# Reviewing a minibinder against UDP-glucose 4-epimerase

The starting design is an 89-residue minibinder that lays four strands and nearby loops across a mostly helical face of UDP-glucose 4-epimerase.

Target sequence: MEIVGRGFLAGHLAGIADHHRDVVALAAGVSAAGDIPPEQYTRESKRLYEVLRHCEKTGKRLVFFSTASAGMYSVPDASPGREDGPVYPATPYGRHKLSLEAVVKSSDVEYLILRLSHVVGFHQPAHQLLPALVRQLVDGRIQVYRGAQRDLIDVEDVIKIVHTLLVDGRTRDVVNVASGHAPRIEDIVTHMEHLLDTRAEKSYVEASGAQPVSIDKLCRLVPPVYGLGFGPDYYRGVLDKYVHAYAHQPVTA

Starting binder: MKVEIFEIKLGNITSFIGIVFFDEEDNEILHVHIIFKNGKPVLFVIYDPPELKKKEIKKILREVLKQFLGEDEVDELLSQLKLIGLFEE

Predicted complex (target, then binder):
């Protein structure tokens, strides 16, 4: 696997790289959080153009990481977001990822588009959900988006899923890669306070909920996901594993 | 205002066109993708342009689109942007 990028996901993909020499993975992408500078969207777009040309010349397959977050599945009816269903990109991030999916689909390159939920693991950028929440709890003051929900998935489970899909030769397809359960931010924060043995001052902001992500296709294509413990309590196990790693880290930019 | 145009041909056909707009300080202020789906152009706007520059951007975007598309296609794409409130005039 040729890994394009040096970030969080790229680092974790390294462990399967030697198994997939016919694959290029674009892992230099924009990650969801806050206000993203316009030049970062353009940088990912230009990188995709270069990668598509490379894949065309070499005959290699592309893995493109898109999003299954609120930016893609922001629909009013709360039906689970499906790969074959409607998409409503309500944010610049969602519109960016959807436009790049369309670029990939319009190419003759063999591709796999993976729509990720909120991926959690070691070495996340400080602006992502888990490190940002830990920092606020350590600072003793946290902003809580009341009603907001976030589907969390362990990066190690993402890597297992990516590996299985690539071994099976899945191509020209879009797959949601998520746990299929989106706990409330309030429940995430409560569990994190328990793990950190702390109690932060809370400032509540009303927010719209996220559309749930359907994993019906994922379960069909990758039956071993039934052994990963996806369900209502999966996020607690993910938090148990990673929260303390960010409680003792220096603040990063 | 500067404009950079990226045209990517996969095989012998244009697959997509990227258009990037810069202000006088070389800051990127807009990125547009045009994707050909079933021979029809589809336009994606990633983020809203600065309000003071919307009219200038619309004029330039029209002239750039005319390089690749017929007049009816250009009018259709720009009317879709007006419908979603991006270029309200």
């Amino acid at each position: 696997m040729e890994i394009v990028g040096r970030g969080f996901l790229a680092g974790h993909l390294a462990g399967i790289a030697d198994h997939h020499r016919d694959v290029v993975a674009l892992a230099a992408g924009v990650s969801a959080a806050g206000d993203i500078p316009p030049e970062q969207y353009t940088r990912e777009s230009k990188r995709l153009y270069e990668v598509l040309r490379h894949c065309e010349k070499t005959g290699k397959r592309l893995v493109f990481f898109s999003t299954a977050s609120a930016g893609m599945y922001s629909v009013p009816d709360a039906s689970p977001g499906r790969e074959d269903g409607p998409v409503y990109p309500a944010t610049p991030y969602g519109r960016h990822k959807l436009s790049l999916e369309a670029v990939v689909k319009s190419s003759d390159v063999e591709y796999l588009i993976l729509r990720l939920s909120h991926v959690v693991g070691f070495h996340q950028p400080a602006h992502q959900l888990l490190p940002a929440l830990v920092r606020q709890l350590v600072d003793g003051r946290i902003q809580v988006y009341r009603g907001a929900q976030r589907d969390l998935i362990d990066v190690e489970d993402v890597i297992k899923i990516v590996h299985t899909l690539l071994v099976d030769g899945r191509t020209r397809d879009v797959v949601n890669v998520a746990s299929g359960h989106a706990p409330r931010i309030e429940d995430i924060v409560t569990h994190m306070e328990h793990l950190l043995d702390t109690r932060a001052e809370k400032s509540y902001v009303e927010a719209s909920g996220a559309q749930p992500v359907s994993i019906d296709k994922l379960c069909r294509l990758v039956p071993p996901v039934y052994g990963l413990g996806f369900g209502p309590d999966y996020y607690r196990g993910v938090l148990d594993k990673y929260v303390h790693a960010y409680a003792h880290q220096p603040v990063t930019a | 205002m500067k404009v950079e145009i990226f045209e990517i041909k996969l095989g012998n056909i244009t697959s997509f066109i990227g258009i990037v707009f810069f202000d006088e300080e070389d800051n990127e202020i807009l990125h547009v993708h045009i994707i050909f789906k079933n021979g029809k152009p589809v336009l994606f706007v990633i983020y809203d342009p600065p309000e003071l520059k919307k009219k200038e951007i619309k004029k330039i975007l029209r002239e750039v689109l005319k390089q690749f598309l017929g007049e009816d296609e250009v009018d259709e794409l720009l009317s879709q942007l007006k419908l979603i409130g991006l270029f309200e005039e």

The binder's first strand runs past target K46, Y49 and E56, with binder E4 forming a salt bridge to K46. The middle strands cover target T42, Y49, S99 and V103, while the fourth strand and the loop after it reach the target's R95, H96 and P38.

All structures here are computed, and every statement about binding comes from a prediction, not a measurement. Each step makes one substitution in the template, meaning the best design so far, and is judged against it.

## 1. F44→H

Binder F44, on the fourth strand, rests against target L98, S99 and A102. With histidine there, the design is expected to be a weaker binder. The variant cannot be placed reliably, so its contacts are unknown, but a smaller, polar ring probably suits this largely nonpolar patch less well. F44 stays.

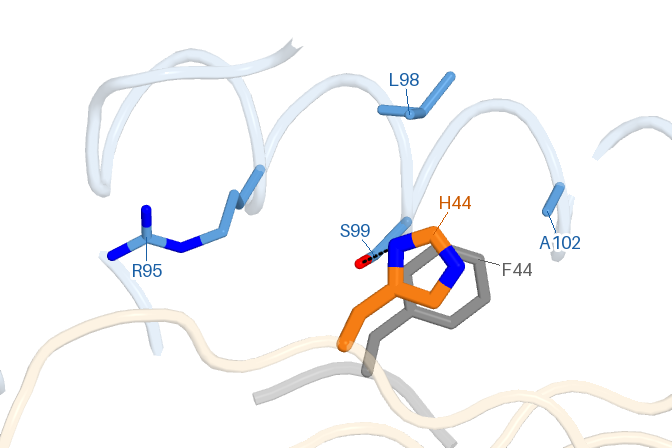
F44→H beside target L98, S99 and A102, with the old side chain gray, the new one orange and target residues blue. These views use one predicted model apiece and draw its polar contacts as dashes; a bond that most other predictions lack is treated as absent in the text.

## 2. S15→A

On the second strand, binder S15 only grazes target S106. Removing its hydroxyl leaves predicted binding about the same. The variant's placement is uncertain, but the outcome suggests that the hydroxyl contributes little in this template, which keeps its serine.

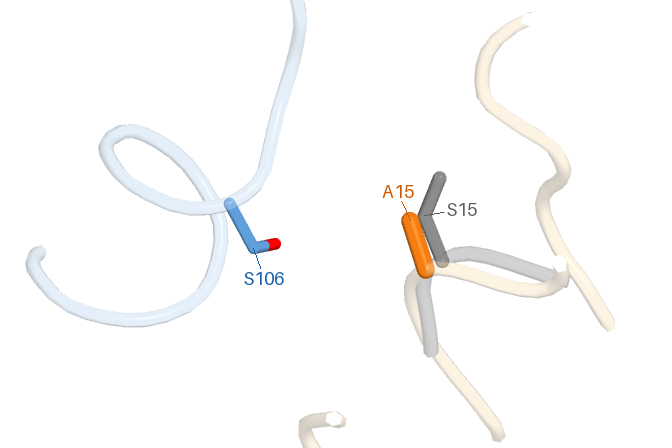
S15→A near target S106, with the variant laid onto the earlier design's pose.

## 3. F6→K

Binder F6, on the first strand, lies against target K46 and Y49. The lysine variant is expected to bind about as well as the template. Its positive charge sits near target R53, normally an unfavorable pairing, though a flexible side chain may soften the repulsion. The ring appears dispensable, but with nothing gained, F6 remains.

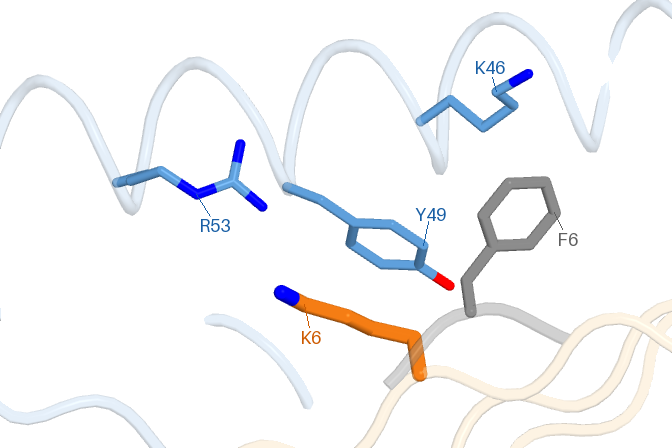
F6→K with target K46, Y49 and R53.

## 4. E28→V

Binder E28, in a loop, touches target E39 and T42 and hydrogen-bonds to T42. With valine in its place, predicted binding is much stronger.

V28 meets target P38, and the whole binder shifts. Binder I8 gains contact with target K46, binder F16 reaches target S45, and the backbone of binder S15 hydrogen-bonds to target Y49. Binder L10, F16 and H31 give up contacts with target S107, V103 and T42, respectively. Removing a negative charge beside target E39 plausibly helps, as may setting a compact nonpolar group against proline, although the shift makes the gain hard to localize. This variant becomes the template.

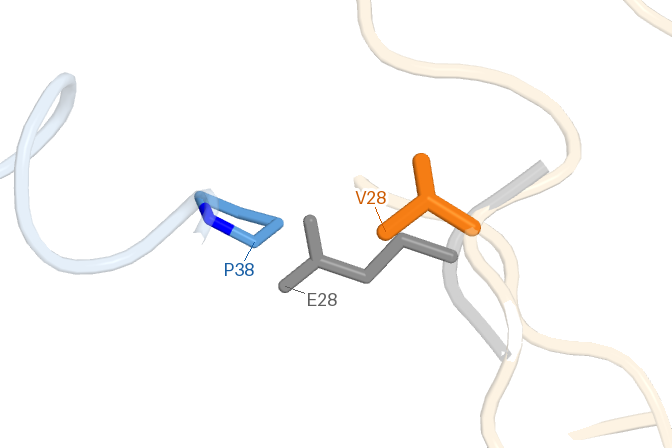
E28→V beside target P38, with the old binder laid onto the new pose.

## 5. F16→L

In this template, binder F16 on the second strand contacts target S45 and Y49. Leucine gives what is expected to be a weaker binder. L16 touches target Y49 and V103, but the binder moves, losing the S15 backbone bond to target Y49 and the contacts of its V20 and F22 with target P38. The broad ring may support the pose better than a branched chain does, and F16 is retained.

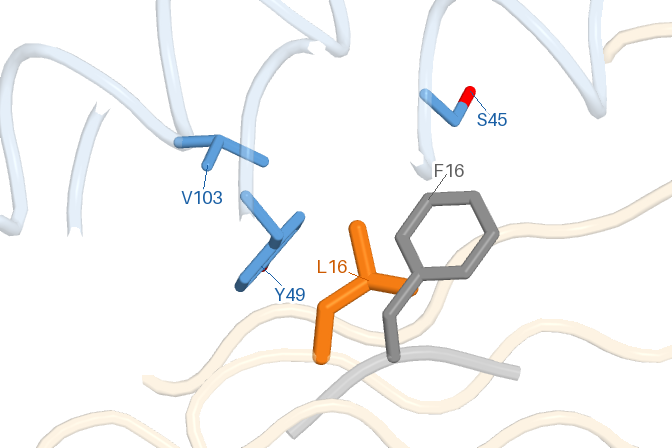
F16→L with target S45, Y49 and V103.

## 6. I46→S

Binder I46 sits in the loop after the fourth strand, among target Y41, P92, R95 and H96. Serine here is expected to make a far stronger binder.

S46 still touches target R95 and H96, and adds two hydrogen bonds: one from its backbone to R95, and one to the backbone of H96. The binder settles differently, restoring its E4 salt bridge to target K46 and bringing its F6 against target Y49 and its S15 against target S106. Binder F6 leaves target T42, and binder I8 leaves target K46 and Y49. A small polar side chain probably lets the loop approach closely enough to bond, which may be worth more than isoleucine's bulk. The template now carries V28 and S46.

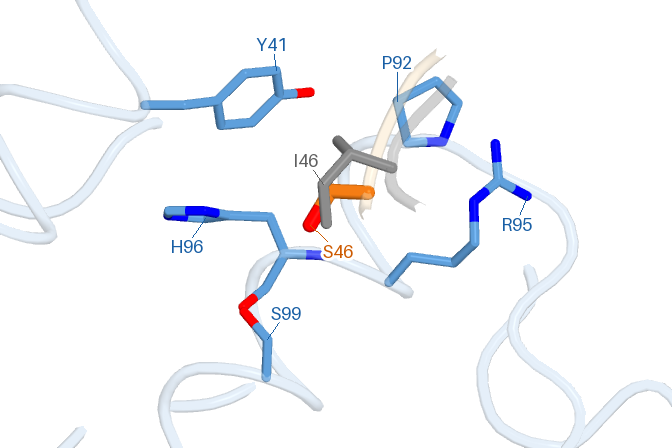
I46→S among target Y41, P92, R95, H96 and S99.

## 7. H31→N

Binder H31, on the third strand, both touches and hydrogen-bonds to target T42 and Y49. Predicted binding is much weaker with asparagine. N31 bonds to target S45 instead, while binder H33 gains a bond to target S99 and loses its packing with target Y49. Asparagine is polar but seemingly too short to span histidine's two partners, and the new bonds do not compensate. H31 stays.

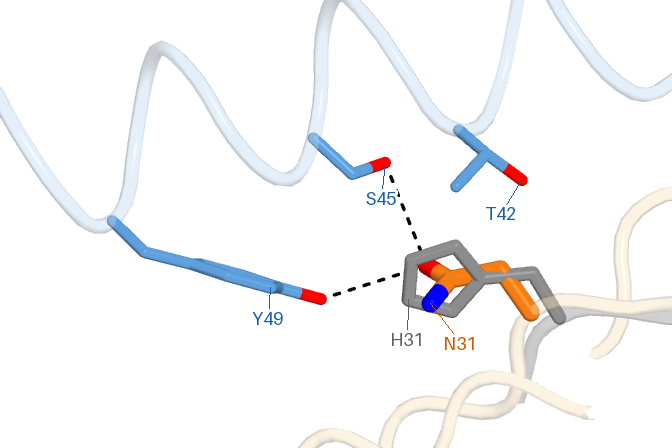
H31→N with target T42, S45 and Y49.

## 8. I8→Y

On the first strand, binder I8 now touches only target R53. The tyrosine variant is expected to be a stronger binder. Y8 keeps that contact and extends to target L52 and S107, while binder S15 gains a hydrogen bond to target S106. The larger ring likely covers surface that isoleucine could not reach. Y8 joins V28 and S46 in the template.

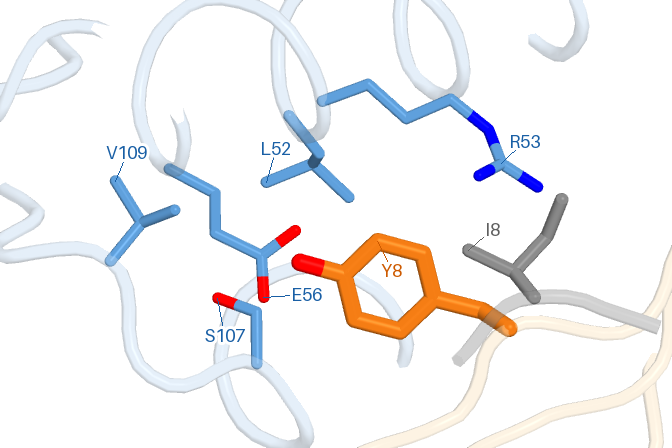
I8→Y among target L52, R53, E56, S107 and V109.

## 9. V20→T

Binder V20, on the second strand, leans on target T42. Threonine, similar in shape but polar, makes no appreciable difference to predicted binding. T20 only brushes target T42 and K46. Binder F6 trades target K46 for R53 and binder H31 reaches target S45, while binder Y8 loses target L52 and binder V28 loses a backbone bond to target E39. These changes seem to cancel, and V20 is kept.

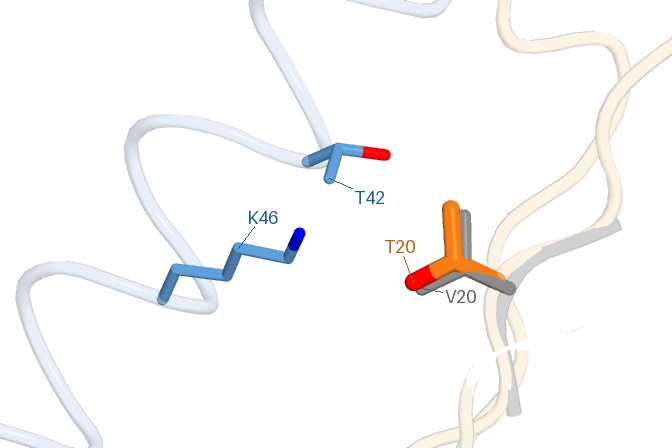
V20→T near target T42 and K46.

## 10. H31→F

Binder H31, with its contacts and hydrogen bonds to target T42 and Y49, is now replaced by phenylalanine. The result is expected to be a much weaker binder.

F31 touches target T42, S45 and Y49 but can bond to none of them. Elsewhere, binder V28 loses its backbone bond to target E39, and binder S46 and Y47 lose packing with target R95 and P92, respectively. Together with step 7, this suggests that the site needs both a ring's reach and well-placed polar atoms. The template keeps histidine.

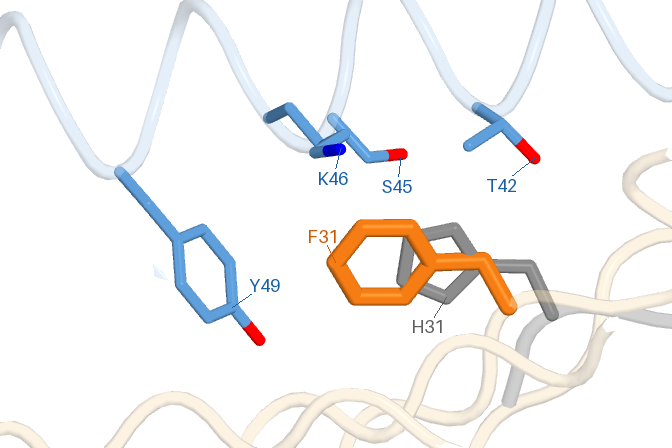
H31→F with target T42, S45, K46 and Y49.

## 11. L10→H

Binder L10, on the first strand, contacts target D108 in a loop. With histidine, predicted binding is essentially unchanged. H10 keeps the contact and adds a hydrogen bond to D108, but binder S15 loses a bond to target S106. One bond may simply offset the other, and L10 remains.

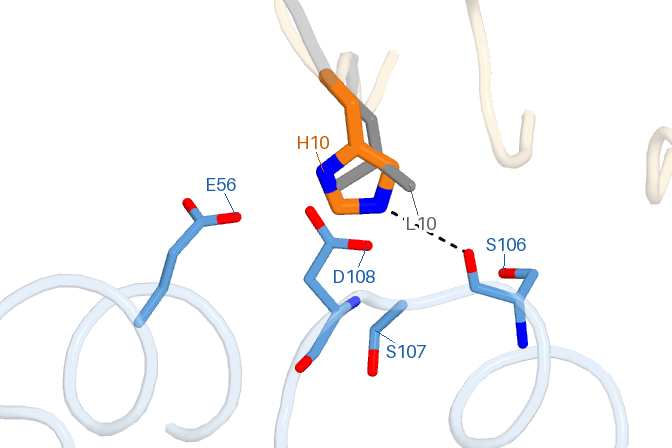
L10→H near target E56, S106, S107 and D108.

## 12. N12→K

Binder N12 lies in a loop and has no consistent contact with the target. Lysine there is expected to bind neither better nor worse. K12 finds no lasting partner either, so its charge probably faces solvent. The template is unchanged.

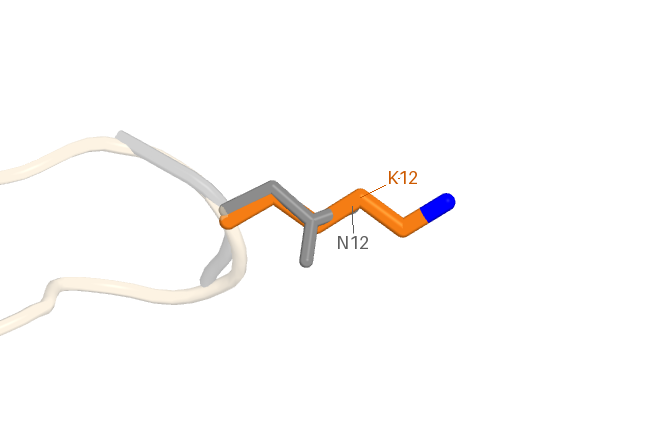
N12→K, with no target residue close enough to be drawn.

## 13. S15→Y

By now, binder S15 hydrogen-bonds to target S106, including its backbone. Substituting tyrosine makes predicted binding far weaker.

Y15 holds no stable contact with the target. Binder Y8 also loses target L52, and binder S46 loses its packing with target R95 and its bond to the target H96 backbone. Since alanine was tolerated in step 2, bulk may be the main problem, though that comparison used an earlier template without these serine bonds. S15 stays.

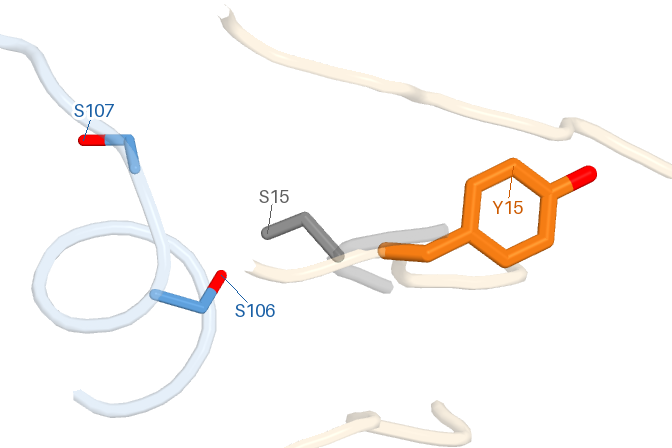
S15→Y near target S106 and S107.

## 14. V28→M

Binder V28 now nestles against target P38, E39 and T42, with a backbone hydrogen bond to E39. The methionine variant is expected to bind much more weakly.

The binder is displaced, leaving M28 among target Y41, P92, R95 and H96, with a backbone bond to R95. Binder F6 gains target T42 and S45, binder Y8 moves from target L52 and S107 to Y49, and the binder's E4 salt bridge breaks. Both glutamate and methionine fare worse than valine, so shortness or branching likely matters beyond the absence of charge. V28 is retained.

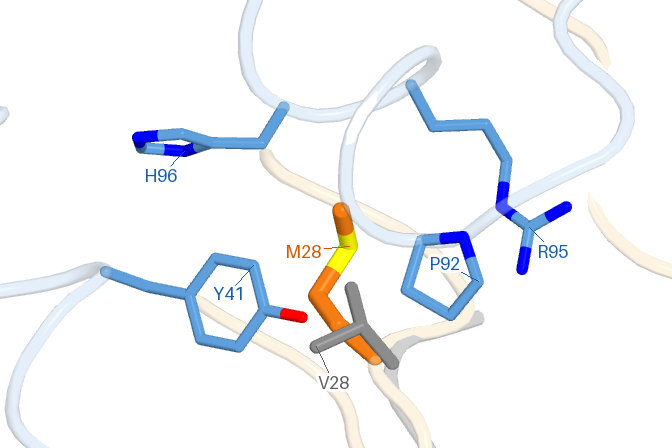
V28→M with target Y41, P92, R95 and H96, the old binder laid onto the new pose.

## 15. F6→Y

Binder F6, again lying against target K46 and Y49, gains a hydroxyl by becoming tyrosine. Predicted binding holds level. Y6 preserves both contacts and hydrogen-bonds to target K46, a bond that may be worth little where water competes for it. As in step 3, the position looks tolerant, and F6 stays.

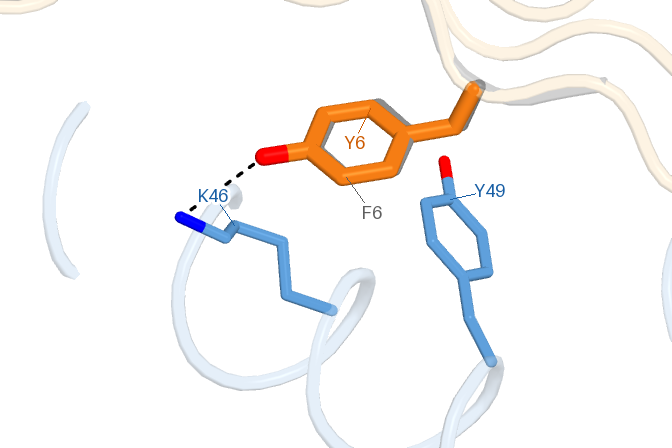
F6→Y with target K46 and Y49.

## 16. H33→F

Binder H33, on the third strand, touches target Y49 and V103 and hydrogen-bonds to Y49. With phenylalanine, the design is expected to be a far weaker binder. No dependable pose emerges, so contacts cannot explain the loss, although phenylalanine could not make histidine's bond to Y49. H33 is kept.

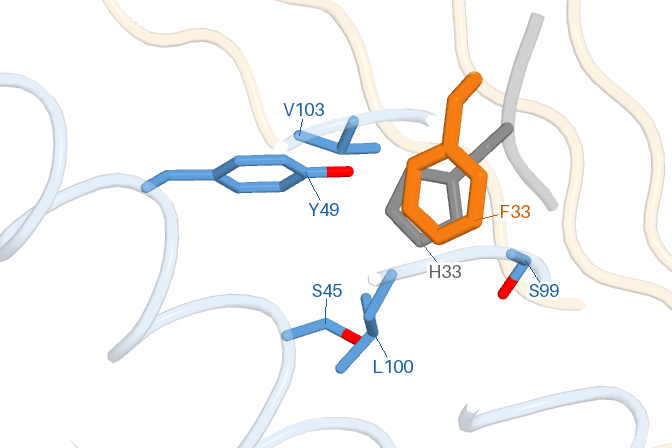
H33→F among target S45, Y49, S99, L100 and V103.

## The resulting design

The best design is the template from step 8, carrying I8→Y, E28→V and I46→S. It is expected to be a much stronger binder than the start, and its interface is modelled with confidence.

Final binder: MKVEIFEYKLGNITSFIGIVFFDEEDNVILHVHIIFKNGKPVLFVSYDPPELKKKEIKKILREVLKQFLGEDEVDELLSQLKLIGLFEE

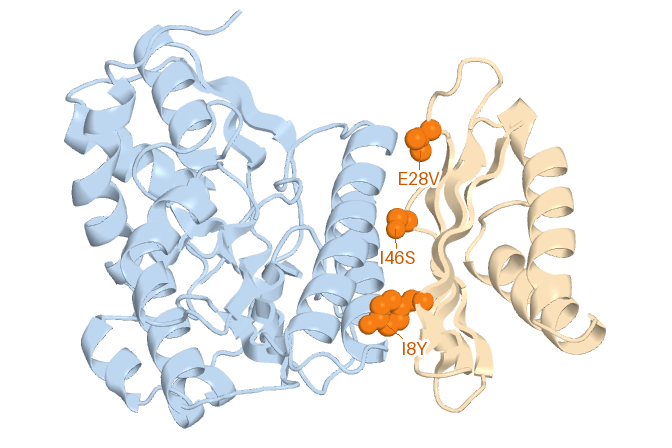
The whole final complex, with the target pale blue, the binder pale orange and the side chains that differ from the start as orange spheres.

## What the predictions favor

At the center, the predictions favor histidines at binder positions 31 and 33, both bonding to target Y49 and H31 also to target T42. Avoid phenylalanine at either position, and asparagine at 31.

In the loops, they favor small side chains: valine at binder 28, against target P38, E39 and T42, and serine at binder 46, bonding to target R95 and H96. Avoid long or acidic residues at 28 and isoleucine's bulk at 46. Binder 15, beside target S106, should probably stay small too.

Aromatic rings are preferred at binder 8, where tyrosine covers target L52, R53 and S107; at binder 16, where phenylalanine meets target Y49 and V103; and at binder 44, where phenylalanine lies over target S99 and A102. Binder E4, I35 and Y47 also contact the target but were never varied.

Binder positions 6, 10, 12 and 20 tolerate the substitutions tried, and an extra hydrogen bond at 6 or 10 brings no predicted gain.